The target is a DUF4286 domain-containing protein, with the sequence: MDVIAYEVNLFVQQAILDEYRPWLDAHVRAMCALPGFLGAEWFERSDPAAADDEVVFCVHYRLTDEAALADYFRDHAAHMRADGVARFGDRFRADRRVLRSLARY

The starting nanobody, numbered sequentially along its chain, is: EVQLVESGGGLVQPGGSLTLSCAASGFTSSKTVYAWYRQAPGKKRELVAGVTFLGKAYYMDSVKGRFTISRDNAKNSVYLQMNSLRAEDTAVYYCAAADAEDDDRFYWGQGTLVTVSS

All structures and binding effects described here come from computation, not from experiment.

## Variant 1: F106T

The mutation F106T, in the binder's CDR3, leaves the ranking about where it was. Phe106 rests against Val85 in a target helix and Gly89 in the loop that follows, whereas the smaller, polar threonine makes no lasting contact. The contacts do not explain why this loss costs so little. The starting design is retained.

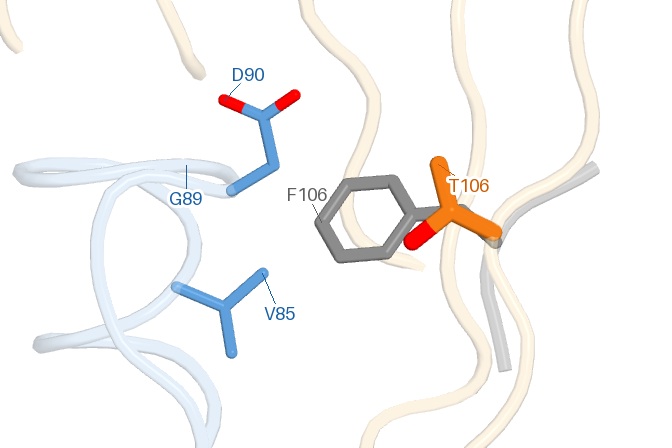
F106T near target Val85, Gly89 and Asp90, with the old side chain in gray, the new one in orange and target residues in blue. Throughout, dashed lines are the polar contacts of just the one model drawn; only those that persist from model to model count as bonds in the text.

## Variant 2: A100L

Also in CDR3, A100L is predicted to strengthen binding. Ala100 lies against Ala78 and Ala82 of the target helix. Leucine keeps both contacts, reaches Val85 and adds a backbone hydrogen bond to Arg81. Elsewhere, binder Asp104 gains a salt bridge with target Arg81, while binder Arg45 loses one with target Asp90. The longer hydrocarbon side chain probably covers this nonpolar face of the helix more fully. A100L is carried forward.

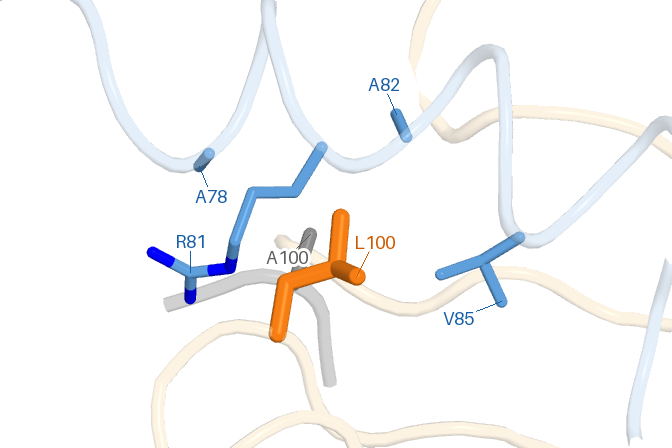
A100L beside target Ala78, Arg81, Ala82 and Val85.

## Variant 3: V33K

With V33K in CDR1, the nanobody is far less likely to bind, by the model. Val33 sits on target Ala82, Val85 and Ala86, and once it becomes lysine the binder can no longer be placed reliably. A plausible cause is that a long, charged side chain is forced onto a nonpolar patch that cannot compensate for burying it. Valine stays.

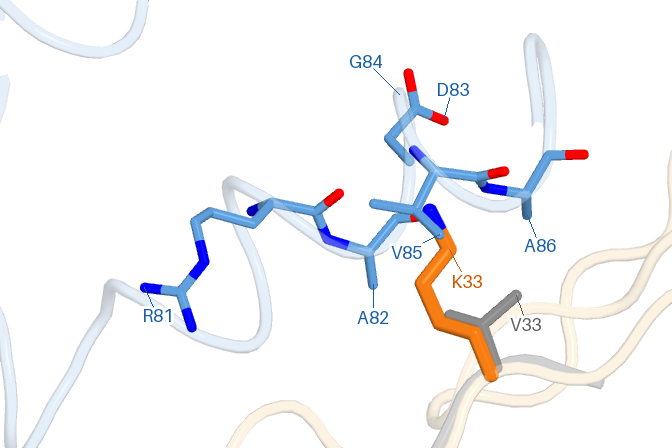
V33K overlaid on the earlier design's pose, with target residues Arg81 through Ala86.

## Variant 4: F106W

The CDR3 mutation F106W ranks better than the best design so far. Phenylalanine at this stage touches target Val85, Gly89 and Asp90, and tryptophan meets the same residues, while the salt bridge from binder Arg45 to target Asp90 returns. The broader ring may fit the end of the helix better, although the restored charge pair could also contribute. F106W joins A100L.

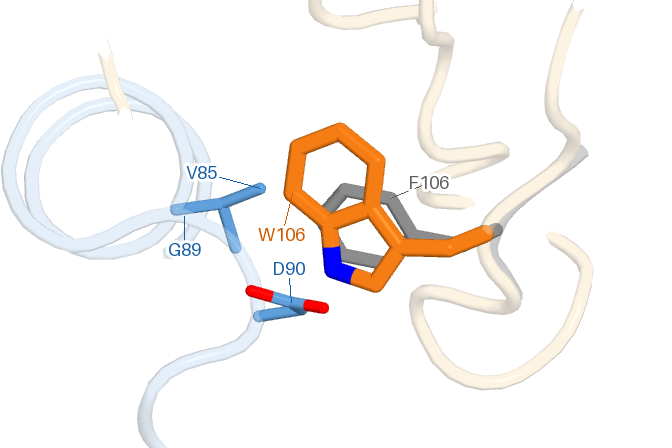
F106W with target Val85, Gly89 and Asp90.

## Variant 5: Y58R

In CDR2, Y58R is predicted to weaken binding. Tyr58 forms a hydrogen bond with target Asp83 and lies against Ala86 and Arg87. Arginine preserves the packing and forms a salt bridge with Asp83, but it also brings a positive charge close to target Arg87. Repulsion there, perhaps with the loss of the aromatic ring, seems to outweigh the new attraction, and the mutation is dropped.

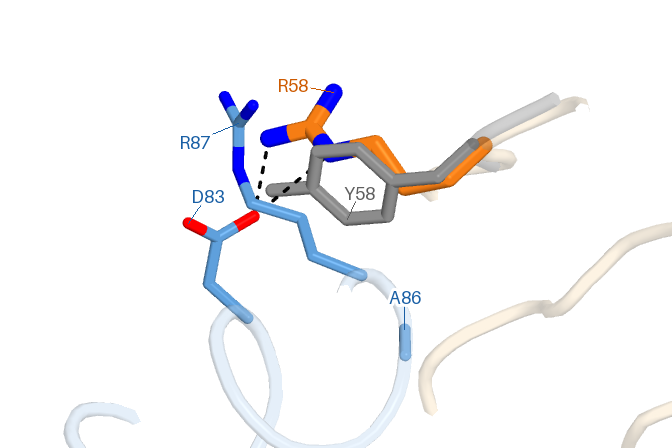
Y58R next to target Asp83, Ala86 and Arg87.

## Variant 6: D103K

Reversing a CDR3 charge with D103K makes no appreciable difference to predicted binding. Asp103 forms a salt bridge with Arg96 on a target strand, whereas lysine finds no stable partner. Its neighbours adjust: binder Leu100 picks up target Arg81, and binder Asp104 gives up its contacts with target Arg81 and Val85 for a hydrogen bond to the backbone of Ala94. These gains and losses may cancel out. The mutation is not kept.

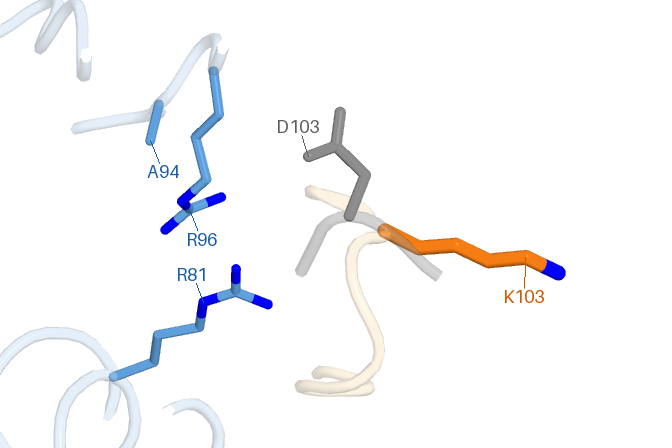
D103K with target Arg81, Ala94 and Arg96.

## Variant 7: W106H

The W106H variant, altered in CDR3, ranks about level with the best design so far. Where tryptophan presses against target Val85, Gly89 and Asp90, the smaller histidine only grazes them, and binder Tyr37 loses a hydrogen bond to Asp90. A penalty might be expected from this thinner interface, so the contacts do not account for the result. Trp106 remains.

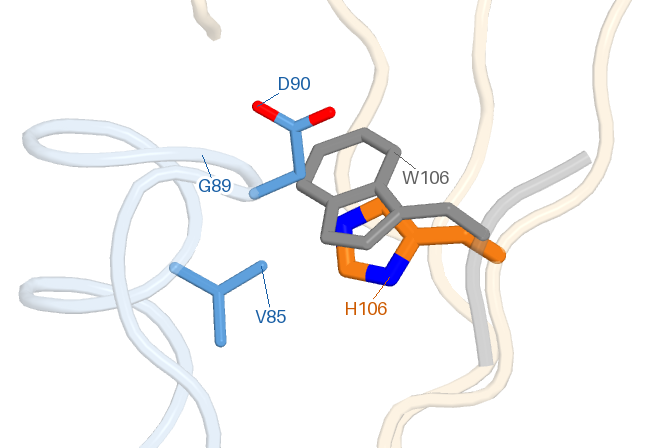
W106H alongside target Val85, Gly89 and Asp90.

## Variant 8: Y58V

By the model, Y58V in CDR2 makes the nanobody less likely to bind. Valine still touches target Ala86, but lacks tyrosine's hydrogen bond to Asp83 and its packing against Arg87. Binder Lys56 gains a salt bridge with target Asp83 while approaching the like charge of Arg87, and binder Leu47 loses contact with target Arg91. Taken with Y58R, this suggests that the site suits a long, uncharged hydrogen-bond donor. Tyrosine is retained.

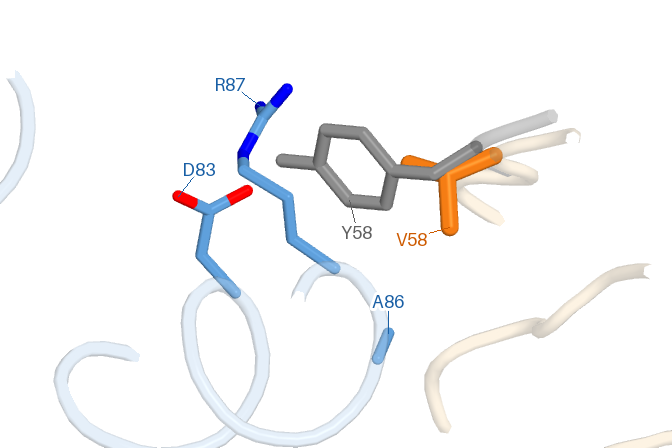
Y58V near target Asp83, Ala86 and Arg87.

## Variant 9: G50Q

Introducing G50Q into CDR2 gives a variant that ranks far worse. Gly50 makes only glancing contact with target Ala86, and the glutamine variant has no dependable binding pose. Glycine's lack of a side chain probably leaves room for the target helix, which glutamine would obstruct. A position with little contact is therefore not necessarily free to change. Gly50 stays.

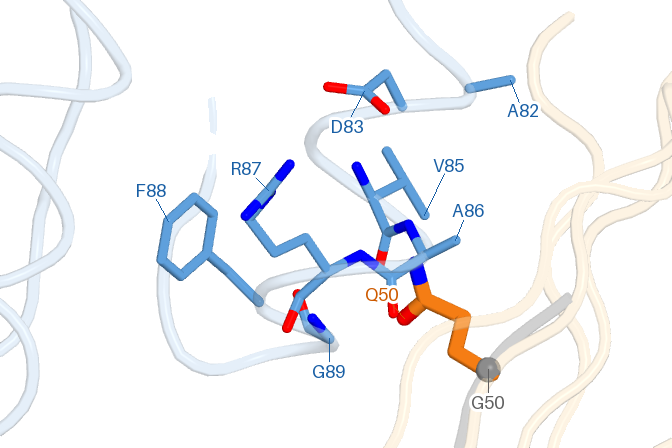
G50Q superimposed on the earlier design's pose, with target Ala82, Asp83 and Val85 through Gly89.

## Variant 10: K31I

Weaker binding is predicted for K31I, in CDR1. Lys31 leans on target Ala78, while isoleucine makes no persistent contact with the target. Binder Asp104 also loses its salt bridge with target Arg81 and its packing against Val85. The flexible stem of lysine may reach a surface that a shorter, branched side chain cannot, however hydrophobic it is. The mutation is discarded.

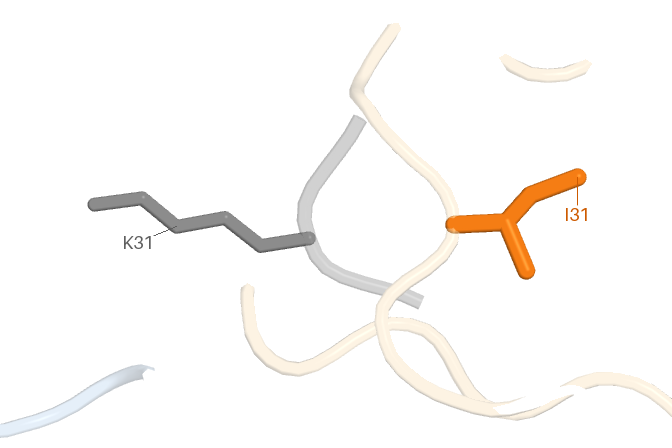
K31I with the earlier binder overlaid on the new pose, and no target residue near enough to be drawn.

## Variant 11: D103G

With D103G in CDR3, the nanobody is about as likely to bind as before, by the model. Removing the side chain removes its salt bridge with target Arg96. Binder Asp104 and Leu47 also lose their respective links to target Arg81 and Arg91, while binder Lys56 pairs with target Asp83 and binder Leu100 touches Arg81. As with D103K, the salt bridge appears dispensable. The best design so far is unchanged.

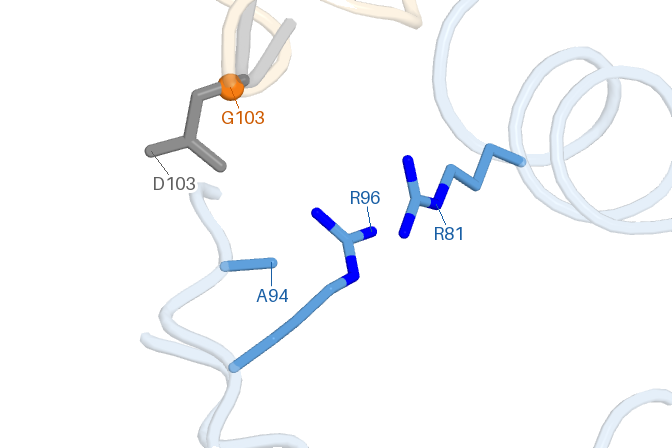
D103G with target Arg81, Ala94 and Arg96.

## Variant 12: A98F

The mutation A98F, near the start of CDR3, is predicted to strengthen binding. Ala98 scarcely reaches target Val85, whereas phenylalanine packs against it, and binder Leu100 gains contact with target Arg81. In exchange, binder Tyr37 loses a hydrogen bond to target Asp90, binder Leu47 leaves target Arg91, and binder Asp103 no longer pairs with target Arg96. Covering the hydrophobic valine seems to be worth more than these losses. A98F is carried forward with A100L and F106W.

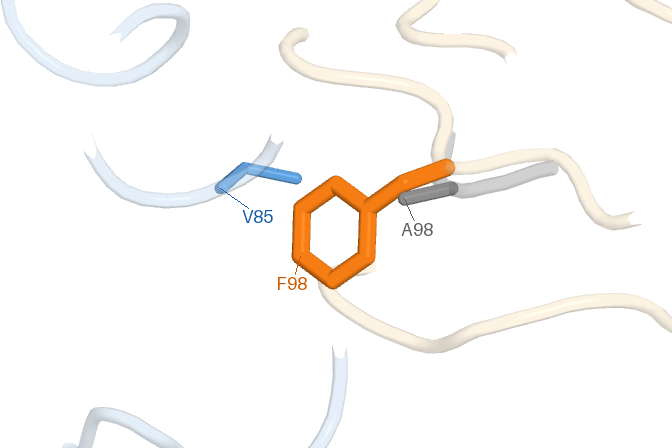
A98F beside target Val85.

## Variant 13: D103G with Phe98

Tried again in the design carrying Phe98, D103G ranks about the same. Asp103 now has no regular partner on the target, and neither does glycine, so there is little to lose at this CDR3 position. Binder Tyr37 regains a hydrogen bond to target Asp90 without evident benefit. Aspartate is kept.

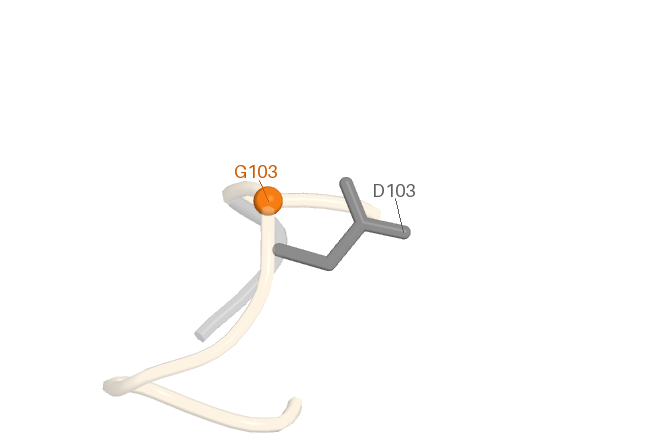
D103G, with no target residue close enough to be shown.

## Variant 14: F53W

Enlarging a CDR2 ring with F53W makes the design rank worse. Both phenylalanine and tryptophan lie against target Ala78, His79 and Ala82, but in the variant binder Tyr58 no longer packs against target Asp83. The bulkier ring may disturb the seating of CDR2 along the helix without reaching any new residue. Phe53 is retained.

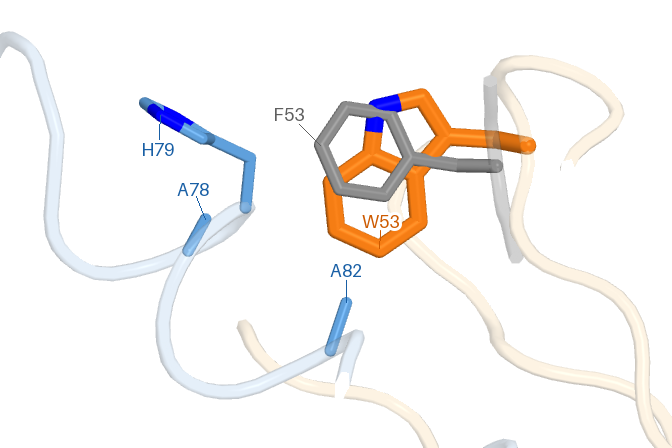
F53W against target Ala78, His79 and Ala82.

## Variant 15: W106E

The CDR3 mutation W106E is predicted to weaken binding greatly. Trp106 covers target Val85, Gly89 and Asp90, while glutamate yields no trustworthy arrangement of the complex. Since threonine and histidine are tolerated here in earlier designs, lost packing alone is an unlikely explanation. More probably, a negative charge is unfavorable beside the target's acidic Asp90 and nonpolar Val85. The mutation is dropped.

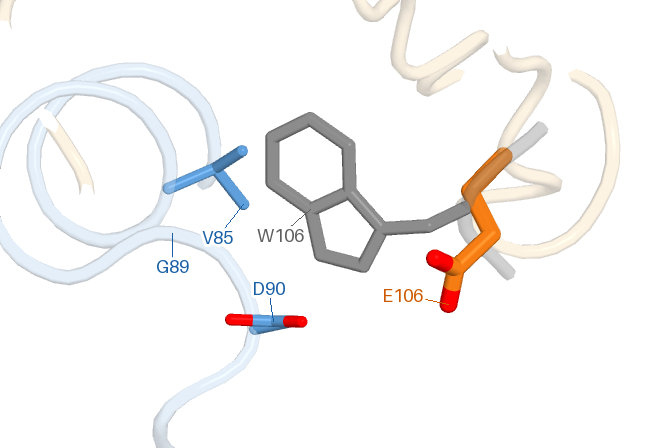
W106E near target Val85, Gly89 and Asp90.

## Variant 16: W106F

Restoring the original CDR3 residue with W106F leaves the nanobody less likely to bind, by the model. Both rings contact target Val85, Gly89 and Asp90, and binder Tyr37 even recovers a hydrogen bond to Asp90, so the contacts do not explain the decline. The result agrees with the earlier F106W, but ring size cannot be the whole reason, given that histidine ranks level with tryptophan. Trp106 stays.

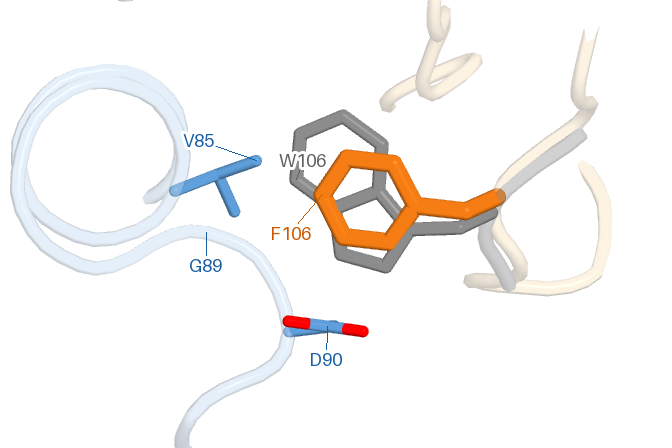
W106F with target Val85, Gly89 and Asp90.

## The final design and the target's preferences

The best design overall combines A98F, A100L and F106W, all in CDR3. It ranks far better than the starting nanobody, and its interface is predicted with confidence.

Its sequence is: EVQLVESGGGLVQPGGSLTLSCAASGFTSSKTVYAWYRQAPGKKRELVAGVTFLGKAYYMDSVKGRFTISRDNAKNSVYLQMNSLRAEDTAVYYCAAFDLEDDDRWYWGQGTLVTVSS

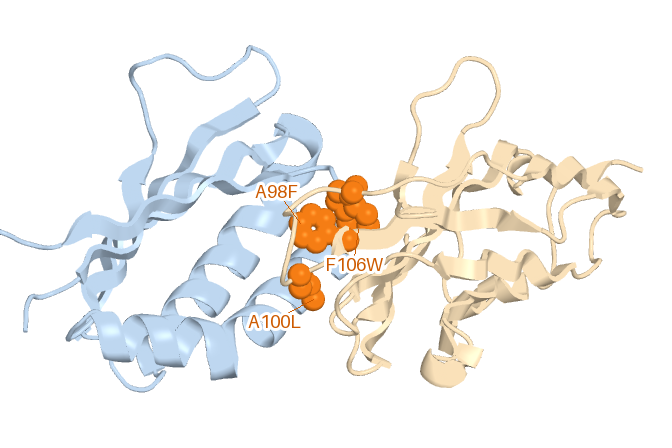
The whole final complex, with the target in pale blue, the binder in pale orange and the side chains introduced by A98F, A100L and F106W as orange spheres.

The predictions favor a binder that covers the nonpolar helical face formed by target Ala78, Ala82, Val85 and Ala86. On the binder, phenylalanine at 98 and leucine at 100 each do better than alanine, and Val33, Thr52 and Phe53 meet the same face. Binder Tyr58 combines packing with an uncharged hydrogen-bond donor for target Asp83, and binder Lys31 is preferred to isoleucine. At the end of the helix, binder position 106 favors tryptophan over phenylalanine, although it tolerates the smaller threonine and histidine. Framework residues Tyr37, Arg45 and Trp108 engage target Asp90, but no variant tests them directly. Binder position 103 appears to need no particular charge.

The predictions argue most strongly against lysine at binder position 33, glutamate at 106 and glutamine in place of Gly50. They also disfavor a larger ring at 53 and either arginine or valine at 58. Overall, they favor adding hydrophobic bulk where CDR3 has room beside the helix, while keeping charges off the target's nonpolar face and away from like charges at its edges.